# Design review: an antibody Fv against an Oxalobacteraceae tautomerase

Target, a tautomerase enzyme from Oxalobacteraceae: MPGIMLKISGRETHDQTVSFADELTSLACSVLNKEASQTMVIIQFVPHEQWFIGRRSLAELGKNSFRLEVTITDETNTKSQKAQFHRDAFELLSRMLGNVHPHSNVHIIDCRATAYGYGGITQEYRYQRAIYAEVKAVAERKVQS

Starting Fv: VH: QVQLQESGAEVMKPGASVKISCKATGYTLTDYNLEWVKQRPGHGLEWIGEIFPFFGKIYYNEKFKGKATFTADTSSNTAYMQLSSLTSEDSAVYYCARYEFLVTYWGQGTTLTVSS VL: DIELTQSPATLSVTPGDSVSLSCRASQSVTASLHWYQQKSHESPRLLIKYVSNSASGIPSRFSGSGSGTDFTLSINSVETEDFGMYFCQQTRGTTYTFGGGTKLEIK

Folding the sequences together gives this model.
Amino acid sequence: MPGIMLKISGRETHDQTVSFADELTSLACSVLNKEASQTMVIIQFVPHEQWFIGRRSLAELGKNSFRLEVTITDETNTKSQKAQFHRDAFELLSRMLGNVHPHSNVHIIDCRATAYGYGGITQEYRYQRAIYAEVKAVAERKVQS
Amino acid sequence: QVQLQESGAEVMKPGASVKISCKATGYTLTDYNLEWVKQRPGHGLEWIGEIFPFFGKIYYNEKFKGKATFTADTSSNTAYMQLSSLTSEDSAVYYCARYEFLVTYWGQGTTLTVSS
Amino acid sequence: DIELTQSPATLSVTPGDSVSLSCRASQSVTASLHWYQQKSHESPRLLIKYVSNSASGIPSRFSGSGSGTDFTLSINSVETEDFGMYFCQQTRGTTYTFGGGTKLEIK
Repeated sequence: MPGIMLKISGRETHDQTVSFADELTSLACSVLNKEASQTMVIIQFVPHEQWFIGRRSLAELGKNSFRLEVTITDETNTKSQKAQFHRDAFELLSRMLGNVHPHSNVHIIDCRATAYGYGGITQEYRYQRAIYAEVKAVAERKVQS
Repeated sequence: QVQLQESGAEVMKPGASVKISCKATGYTLTDYNLEWVKQRPGHGLEWIGEIFPFFGKIYYNEKFKGKATFTADTSSNTAYMQLSSLTSEDSAVYYCARYEFLVTYWGQGTTLTVSS
Repeated sequence: DIELTQSPATLSVTPGDSVSLSCRASQSVTASLHWYQQKSHESPRLLIKYVSNSASGIPSRFSGSGSGTDFTLSINSVETEDFGMYFCQQTRGTTYTFGGGTKLEIK
């Protein structure tokens, strides 16, 4: 269920976009234990001349940069998982871009389950629906025994 | 201009160790990951691993763990690869390379010959 | 490790011919597939990065295509300077690998 927004300095190419989306989805799966099929990734390229740090453009600084935002349902990941994701995401994007400015950043955004969702349904409703189905299945197994 | 200058050819005996250098000019070594690659005649290219000097992070190809050791000296802008317990299978040309999105730079290669 | 199989091993052509070199991965590398040229007694040179993106200064006669497990380097109207070795490389995940290479030689 994570929503991933990545801004990258540079010019867009379709095949590079595919690689970023794949690597970020894999990272969300391996570190945050998310499902690949339910991971949304949006990637935007921003020219170096339009990206400023300390009032200087990336073109002037001779640097690359990124801004990564990852939206998740609160209480579904531990602080250790989030800390690991910060390290691994910075490392991954630095390997892919090279020459990254140290201000390049990762934001993990914890959303309340009652305020976050997809397909018109909150994450809280999906959680309660799954719990109800499990309770019903257990009750049905006891009747059959 | 960006250049990667490797150390000169080496002739070594089996069981010895060798340290190959890769001096970067035209950029700061800590700004990019650096790759090490082996090429034996008739065997193509083998990735040995990568160092990311900014974090001191190192990735080794499992085949080369225990064989290769990467270090970097930021004051001299130079990366190093040490190969230990040399055998005839270590005879090869060794490259350092800087991979990035639009441009790739390779060192000129260091020929290592291991013979008794 | 992801194995890359290049074919053919050797390709003999006359200058002016158009050719295609194949690289097949043992599992999907998505678009993390790159092409290098190596002439005799030289270091490798990046031709194509991420399947189809030409490196700086690479002639337009070189192009790449493919996805997942099957990739192609195409050379339109081969020139005499193009003879040499061609390698594919994958960079998906933490362990990188190279193909065995295709030798492009004059017929």

Numbering is sequential along each chain. The light chain faces target T13 and the acidic helical stretch from D15 to E23. The heavy chain covers a second target helix around E91 and R95, along with loop residues K63, G98 and N99. All structures and binding effects here come from prediction, not laboratory tests.

Design 1. The mutation is light-chain V51→E, and predicted affinity worsens. This CDR-L2 valine rests against target D15, so a glutamate probably brings like charges together, although the variant cannot be placed reliably. The starting Fv remains the current lead.

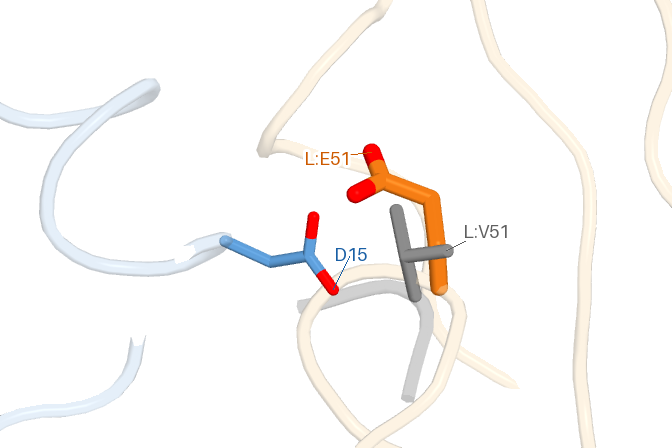
Light-chain V51→E overlaid on the earlier pose near target D15, with the old side chain gray, the new one orange and target residues blue. Each close-up shows one of several predicted models, with close polar atoms joined by dashes; only those that persist from model to model count as bonds in the text.

Design 2. Heavy-chain E100→N/F101→G with light-chain S52→R is estimated to boost binding. Light-chain R52 replaces a hydrogen bond to target D15 with packing and a salt bridge. In CDR-H3, heavy-chain G101 gives up the phenylalanine's contact with target Q16, while heavy-chain N100 only grazes the surface. Better charge matching is a plausible cause, but no mutation is isolated. All three carry forward.

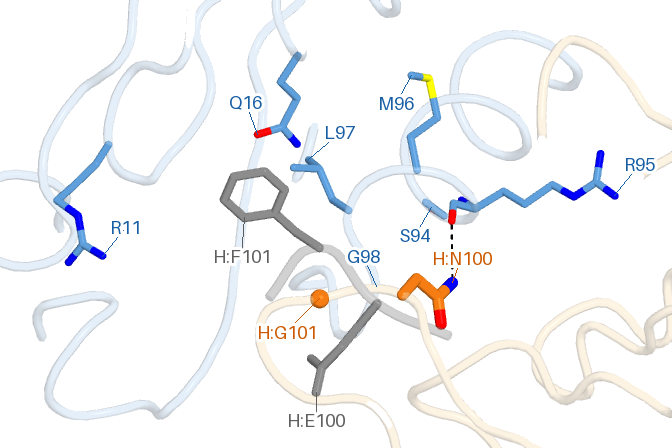
Heavy-chain E100→N/F101→G with target R11, Q16 and S94 through G98.

Design 3. The binder bearing heavy-chain G101→L and light-chain G93→E is predicted to stick far worse than the current lead. No dependable pose emerges. Light-chain G93 normally makes backbone hydrogen bonds to target E23 and R95, so glutamate could distort the loop or repel E23. The leucine adds bulk where glycine has no stable contact.

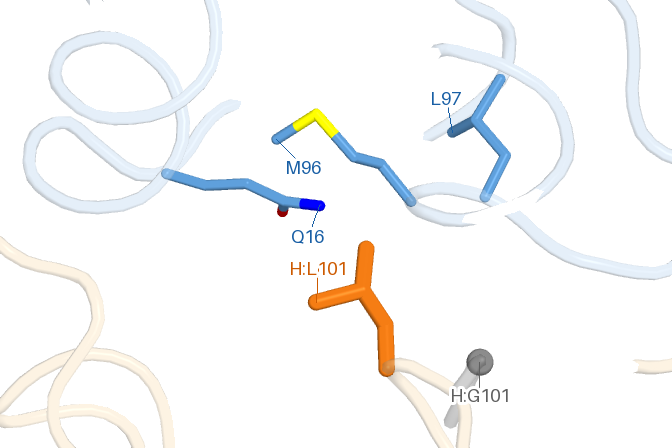
Heavy-chain G101→L overlaid on the earlier pose, with target Q16, M96 and L97.

Design 4. Bearing heavy-chain F54→Y/N100→F and light-chain R52→Y, the Fv is expected to bind much less strongly. Its placement is uncertain. Tyrosine cannot keep the salt bridge to target D15, and heavy-chain F100 may crowd the region around target R95 that asparagine only brushes. Heavy-chain F54 has just a glancing contact with target F90 to lose.

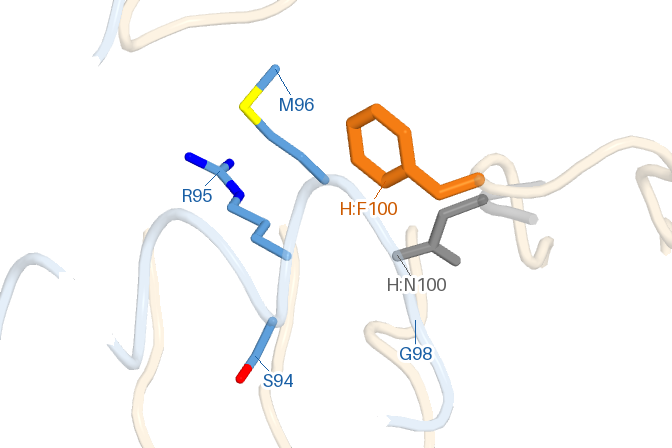
Heavy-chain N100→F overlaid on the earlier pose, with target S94, R95, M96 and G98.

Design 5. Relative to the current lead, heavy-chain D31→V with light-chain T30→I/Y50→W greatly weakens the modelled association. Without a trustworthy pose, explanations are tentative. Valine removes the charge paired with target K63, isoleucine puts a nonpolar group beside target D22, and tryptophan may not fit the tyrosine's place against target D15, Q16 and S19.

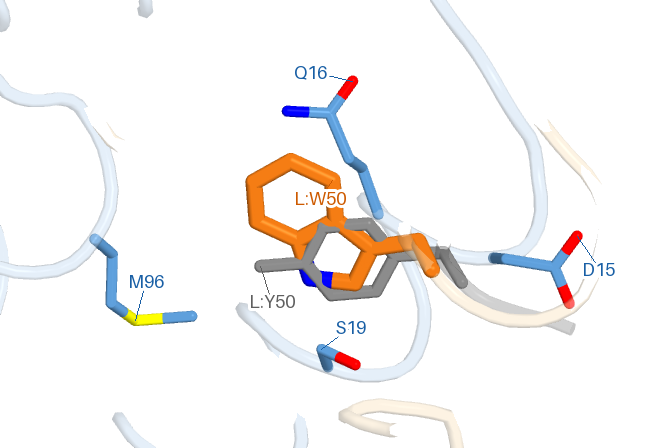
Light-chain Y50→W with target D15, Q16, S19 and M96.

Design 6. For light-chain Y50→N/Y96→M, predicted binding is about flat. Light-chain N50 keeps contact with target Q16 and gains a hydrogen bond to S19, while light-chain M96 loses the tyrosine's hydrogen bond and most of its contact with target R95. Some packing elsewhere also goes. The new bond may offset these losses, and the current lead stays.

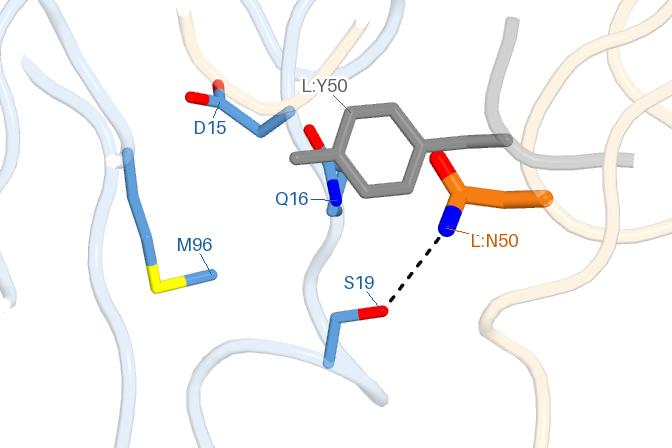
Light-chain Y50→N with target D15, Q16, S19 and M96.

Design 7. The mutations are heavy-chain D31→N and light-chain T91→S, and computed affinity worsens. Heavy-chain N31 retains the backbone hydrogen bond with target N99, but the salt bridge to target K63 becomes a hydrogen bond. Light-chain position 91 skims target E23 either way, making the lost charge the likelier cause.

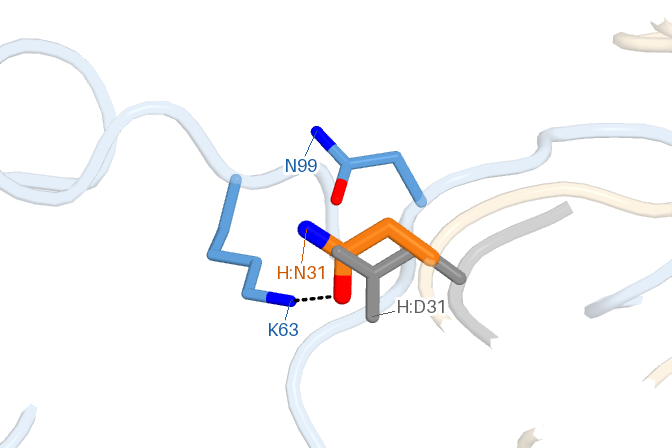
Heavy-chain D31→N with target K63 and N99.

Design 8. Heavy-chain F52→N with light-chain T94→Q is estimated to boost binding greatly. The CDR-H2 phenylalanine lies against target S94, whereas asparagine contacts and hydrogen-bonds to target E91. Heavy-chain Y59 also regains a hydrogen bond to E91 lost in design 2 and packs against it as heavy-chain F55 ceases to. Light-chain position 94 keeps its backbone bond to target R95. The polar network around E91 probably explains the gain, though the mutations are not separated. Both carry forward.

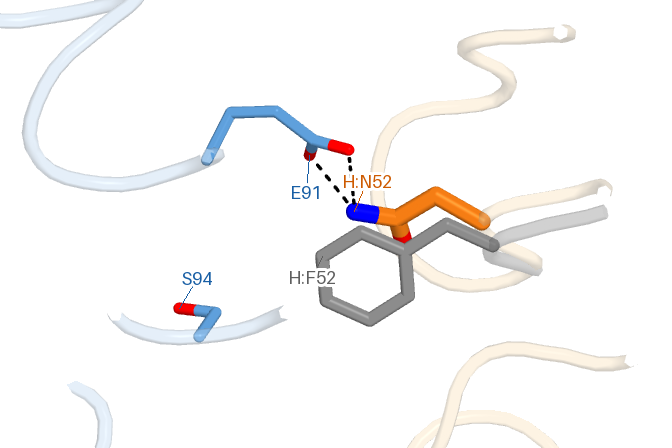
Heavy-chain F52→N with target E91 and S94.

Design 9. The binder bearing light-chain T30→N/A31→Q is predicted to hold the target far worse than the current lead. Light-chain N30 adds a hydrogen bond to target D22, but light-chain Q31 loses the alanine's contact with target D15 while keeping V18. Heavy-chain Y59 also stops packing against target E91. Larger CDR-L1 side chains may seat poorly on the helix.

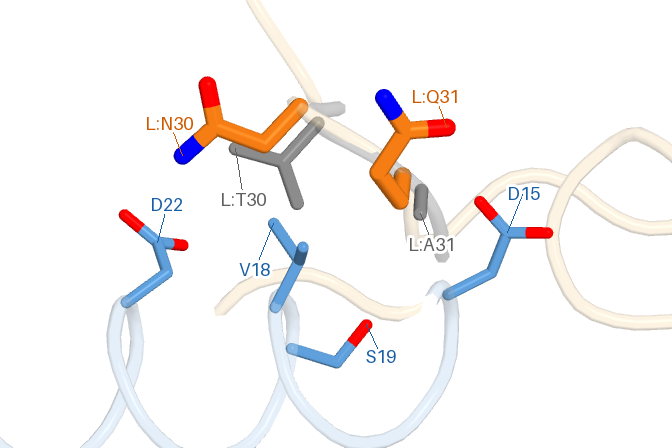
Light-chain T30→N/A31→Q with target D15, V18, S19 and D22.

Design 10. With heavy-chain N52→Q/Y59→W/N100→T, the Fv is expected to bind less strongly. The longer glutamine bonds to the backbone of target E91, and tryptophan keeps contact with target R95 but abandons E91. Threonine remains peripheral. Heavy-chain F55 touches E91 again, apparently too little to repair the disturbed polar network.

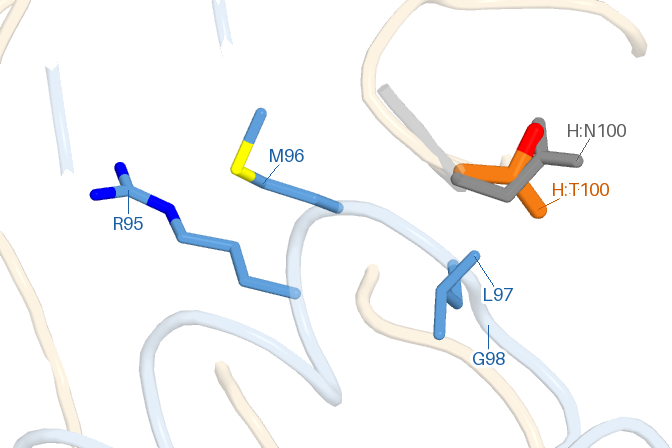
Heavy-chain N100→T with target R95, M96, L97 and G98.

Design 11. Relative to the current lead, heavy-chain L34→M leaves the modelled association essentially unaltered. Neither residue makes a lasting target contact from this CDR-H1 position, which fits the result. Leucine is retained.

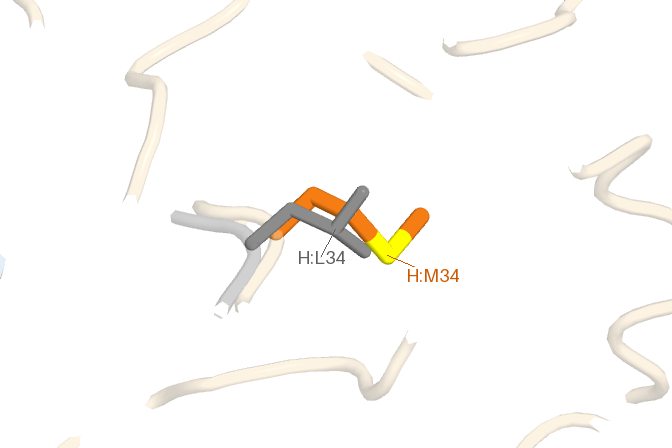
Heavy-chain L34→M, with no target residue close enough to draw.

Design 12. For light-chain S32→D, predicted binding is sharply down. The serine hydrogen-bonds to target S19, and the variant has no reliable pose. Aspartate lacks the donor hydroxyl and brings negative charge near target D22 and E23, either of which could explain the loss.

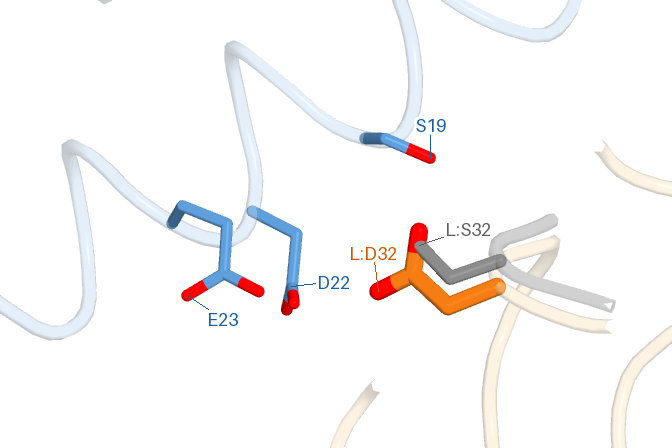
Light-chain S32→D overlaid on the earlier pose, with target S19, D22 and E23.

Design 13. The mutations are heavy-chain N52→T/F55→W/Y59→F, and computed affinity worsens greatly. The complex cannot be modelled with confidence. Phenylalanine lacks the hydroxyl that bonds to target E91, threonine may be too short to replace the asparagine's bond there, and tryptophan could crowd target F90. Their separate shares are unknown.

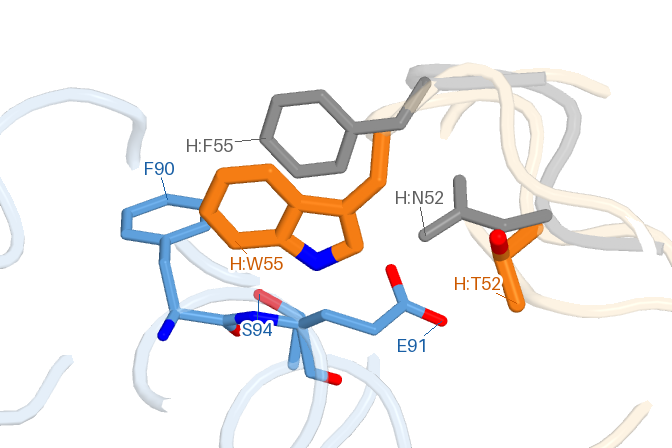
Heavy-chain N52→T/F55→W overlaid on the earlier pose, with target F90, E91 and S94.

Design 14. Light-chain R92→K is estimated to diminish binding greatly. The salt bridge to target D22 survives, but neighboring light-chain G93 loses its backbone hydrogen bond to target E23. Arginine may hold CDR-L3 in a way lysine cannot, although the contacts only partly explain so large a drop.

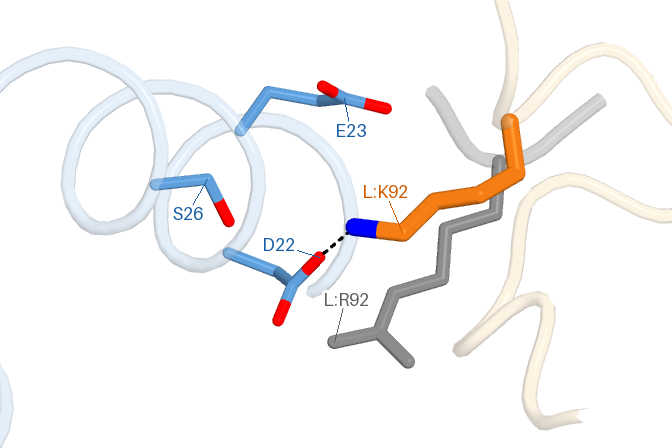
Light-chain R92→K with target D22, E23 and S26.

Design 15. The binder bearing light-chain R52→A/R92→K is predicted to stick far worse than the current lead. Alanine cannot form the salt bridge to target D15, and the pose becomes uncertain. That suggests light-chain R52 helps anchor the Fv, but the lysine facing target D22 is already very costly alone.

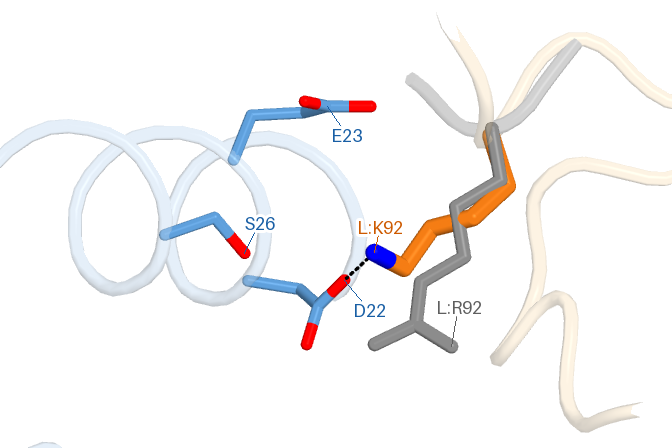
Light-chain R92→K in the double mutant, with target D22, E23 and S26.

Design 16. Bearing heavy-chain L102→N, the Fv is expected to bind more strongly. Neither side chain contacts the target consistently, but adjacent heavy-chain G101 gains a backbone-to-backbone hydrogen bond with target M96. The effect therefore seems indirect, perhaps through the shape of CDR-H3. The mutation carries forward.

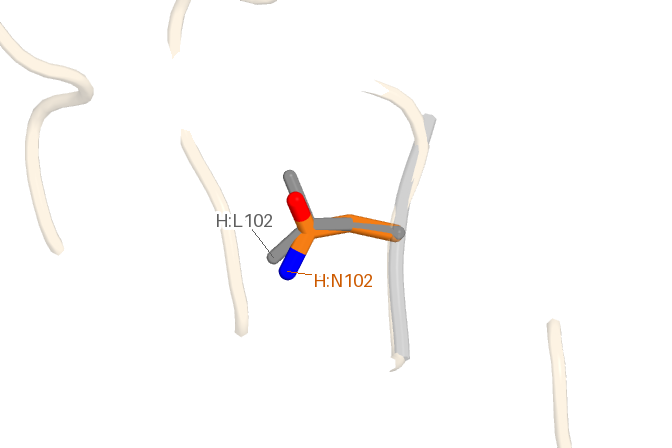
Heavy-chain L102→N, with no target residue close enough to draw.

Design 16 is the best overall and is predicted to bind far better than the starting Fv, with a confidently modelled interface. It combines heavy-chain F52→N/E100→N/F101→G/L102→N with light-chain S52→R/T94→Q.

Final Fv: VH: QVQLQESGAEVMKPGASVKISCKATGYTLTDYNLEWVKQRPGHGLEWIGEINPFFGKIYYNEKFKGKATFTADTSSNTAYMQLSSLTSEDSAVYYCARYNGNVTYWGQGTTLTVSS VL: DIELTQSPATLSVTPGDSVSLSCRASQSVTASLHWYQQKSHESPRLLIKYVRNSASGIPSRFSGSGSGTDFTLSINSVETEDFGMYFCQQTRGQTYTFGGGTKLEIK

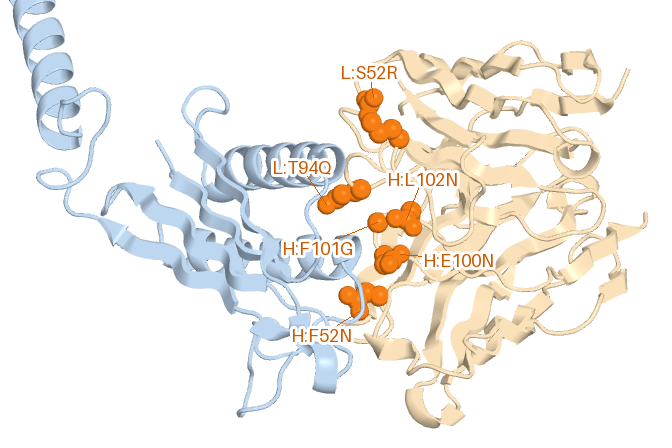
The final complex, with the target pale blue, the binder pale orange and side chains that differ from the start as orange spheres.

Along the target's acidic helix, the predictions favor light-chain arginines at 52 and 92, paired with target D15 and D22, and lysine is no substitute at 92. They also favor keeping small residues at light-chain A31, S32 and G93. Acidic residues at light-chain 51 and 32 are best avoided, as probably is one at 93.

Around the second helix, the predictions favor hydrogen-bond donors at heavy-chain N52 and Y59 for target E91, with an acid at heavy-chain 31 for the loop residue K63. Heavy-chain E50 pairs with target R95 but is untested. In CDR-H3, the favored combination is heavy-chain N100, G101 and N102, small or polar residues that appear to let the backbone meet target M96. Light-chain Y50 and Y96 tolerate at least one joint replacement, whereas every design introducing a tryptophan fares worse in the predictions, though always alongside other mutations.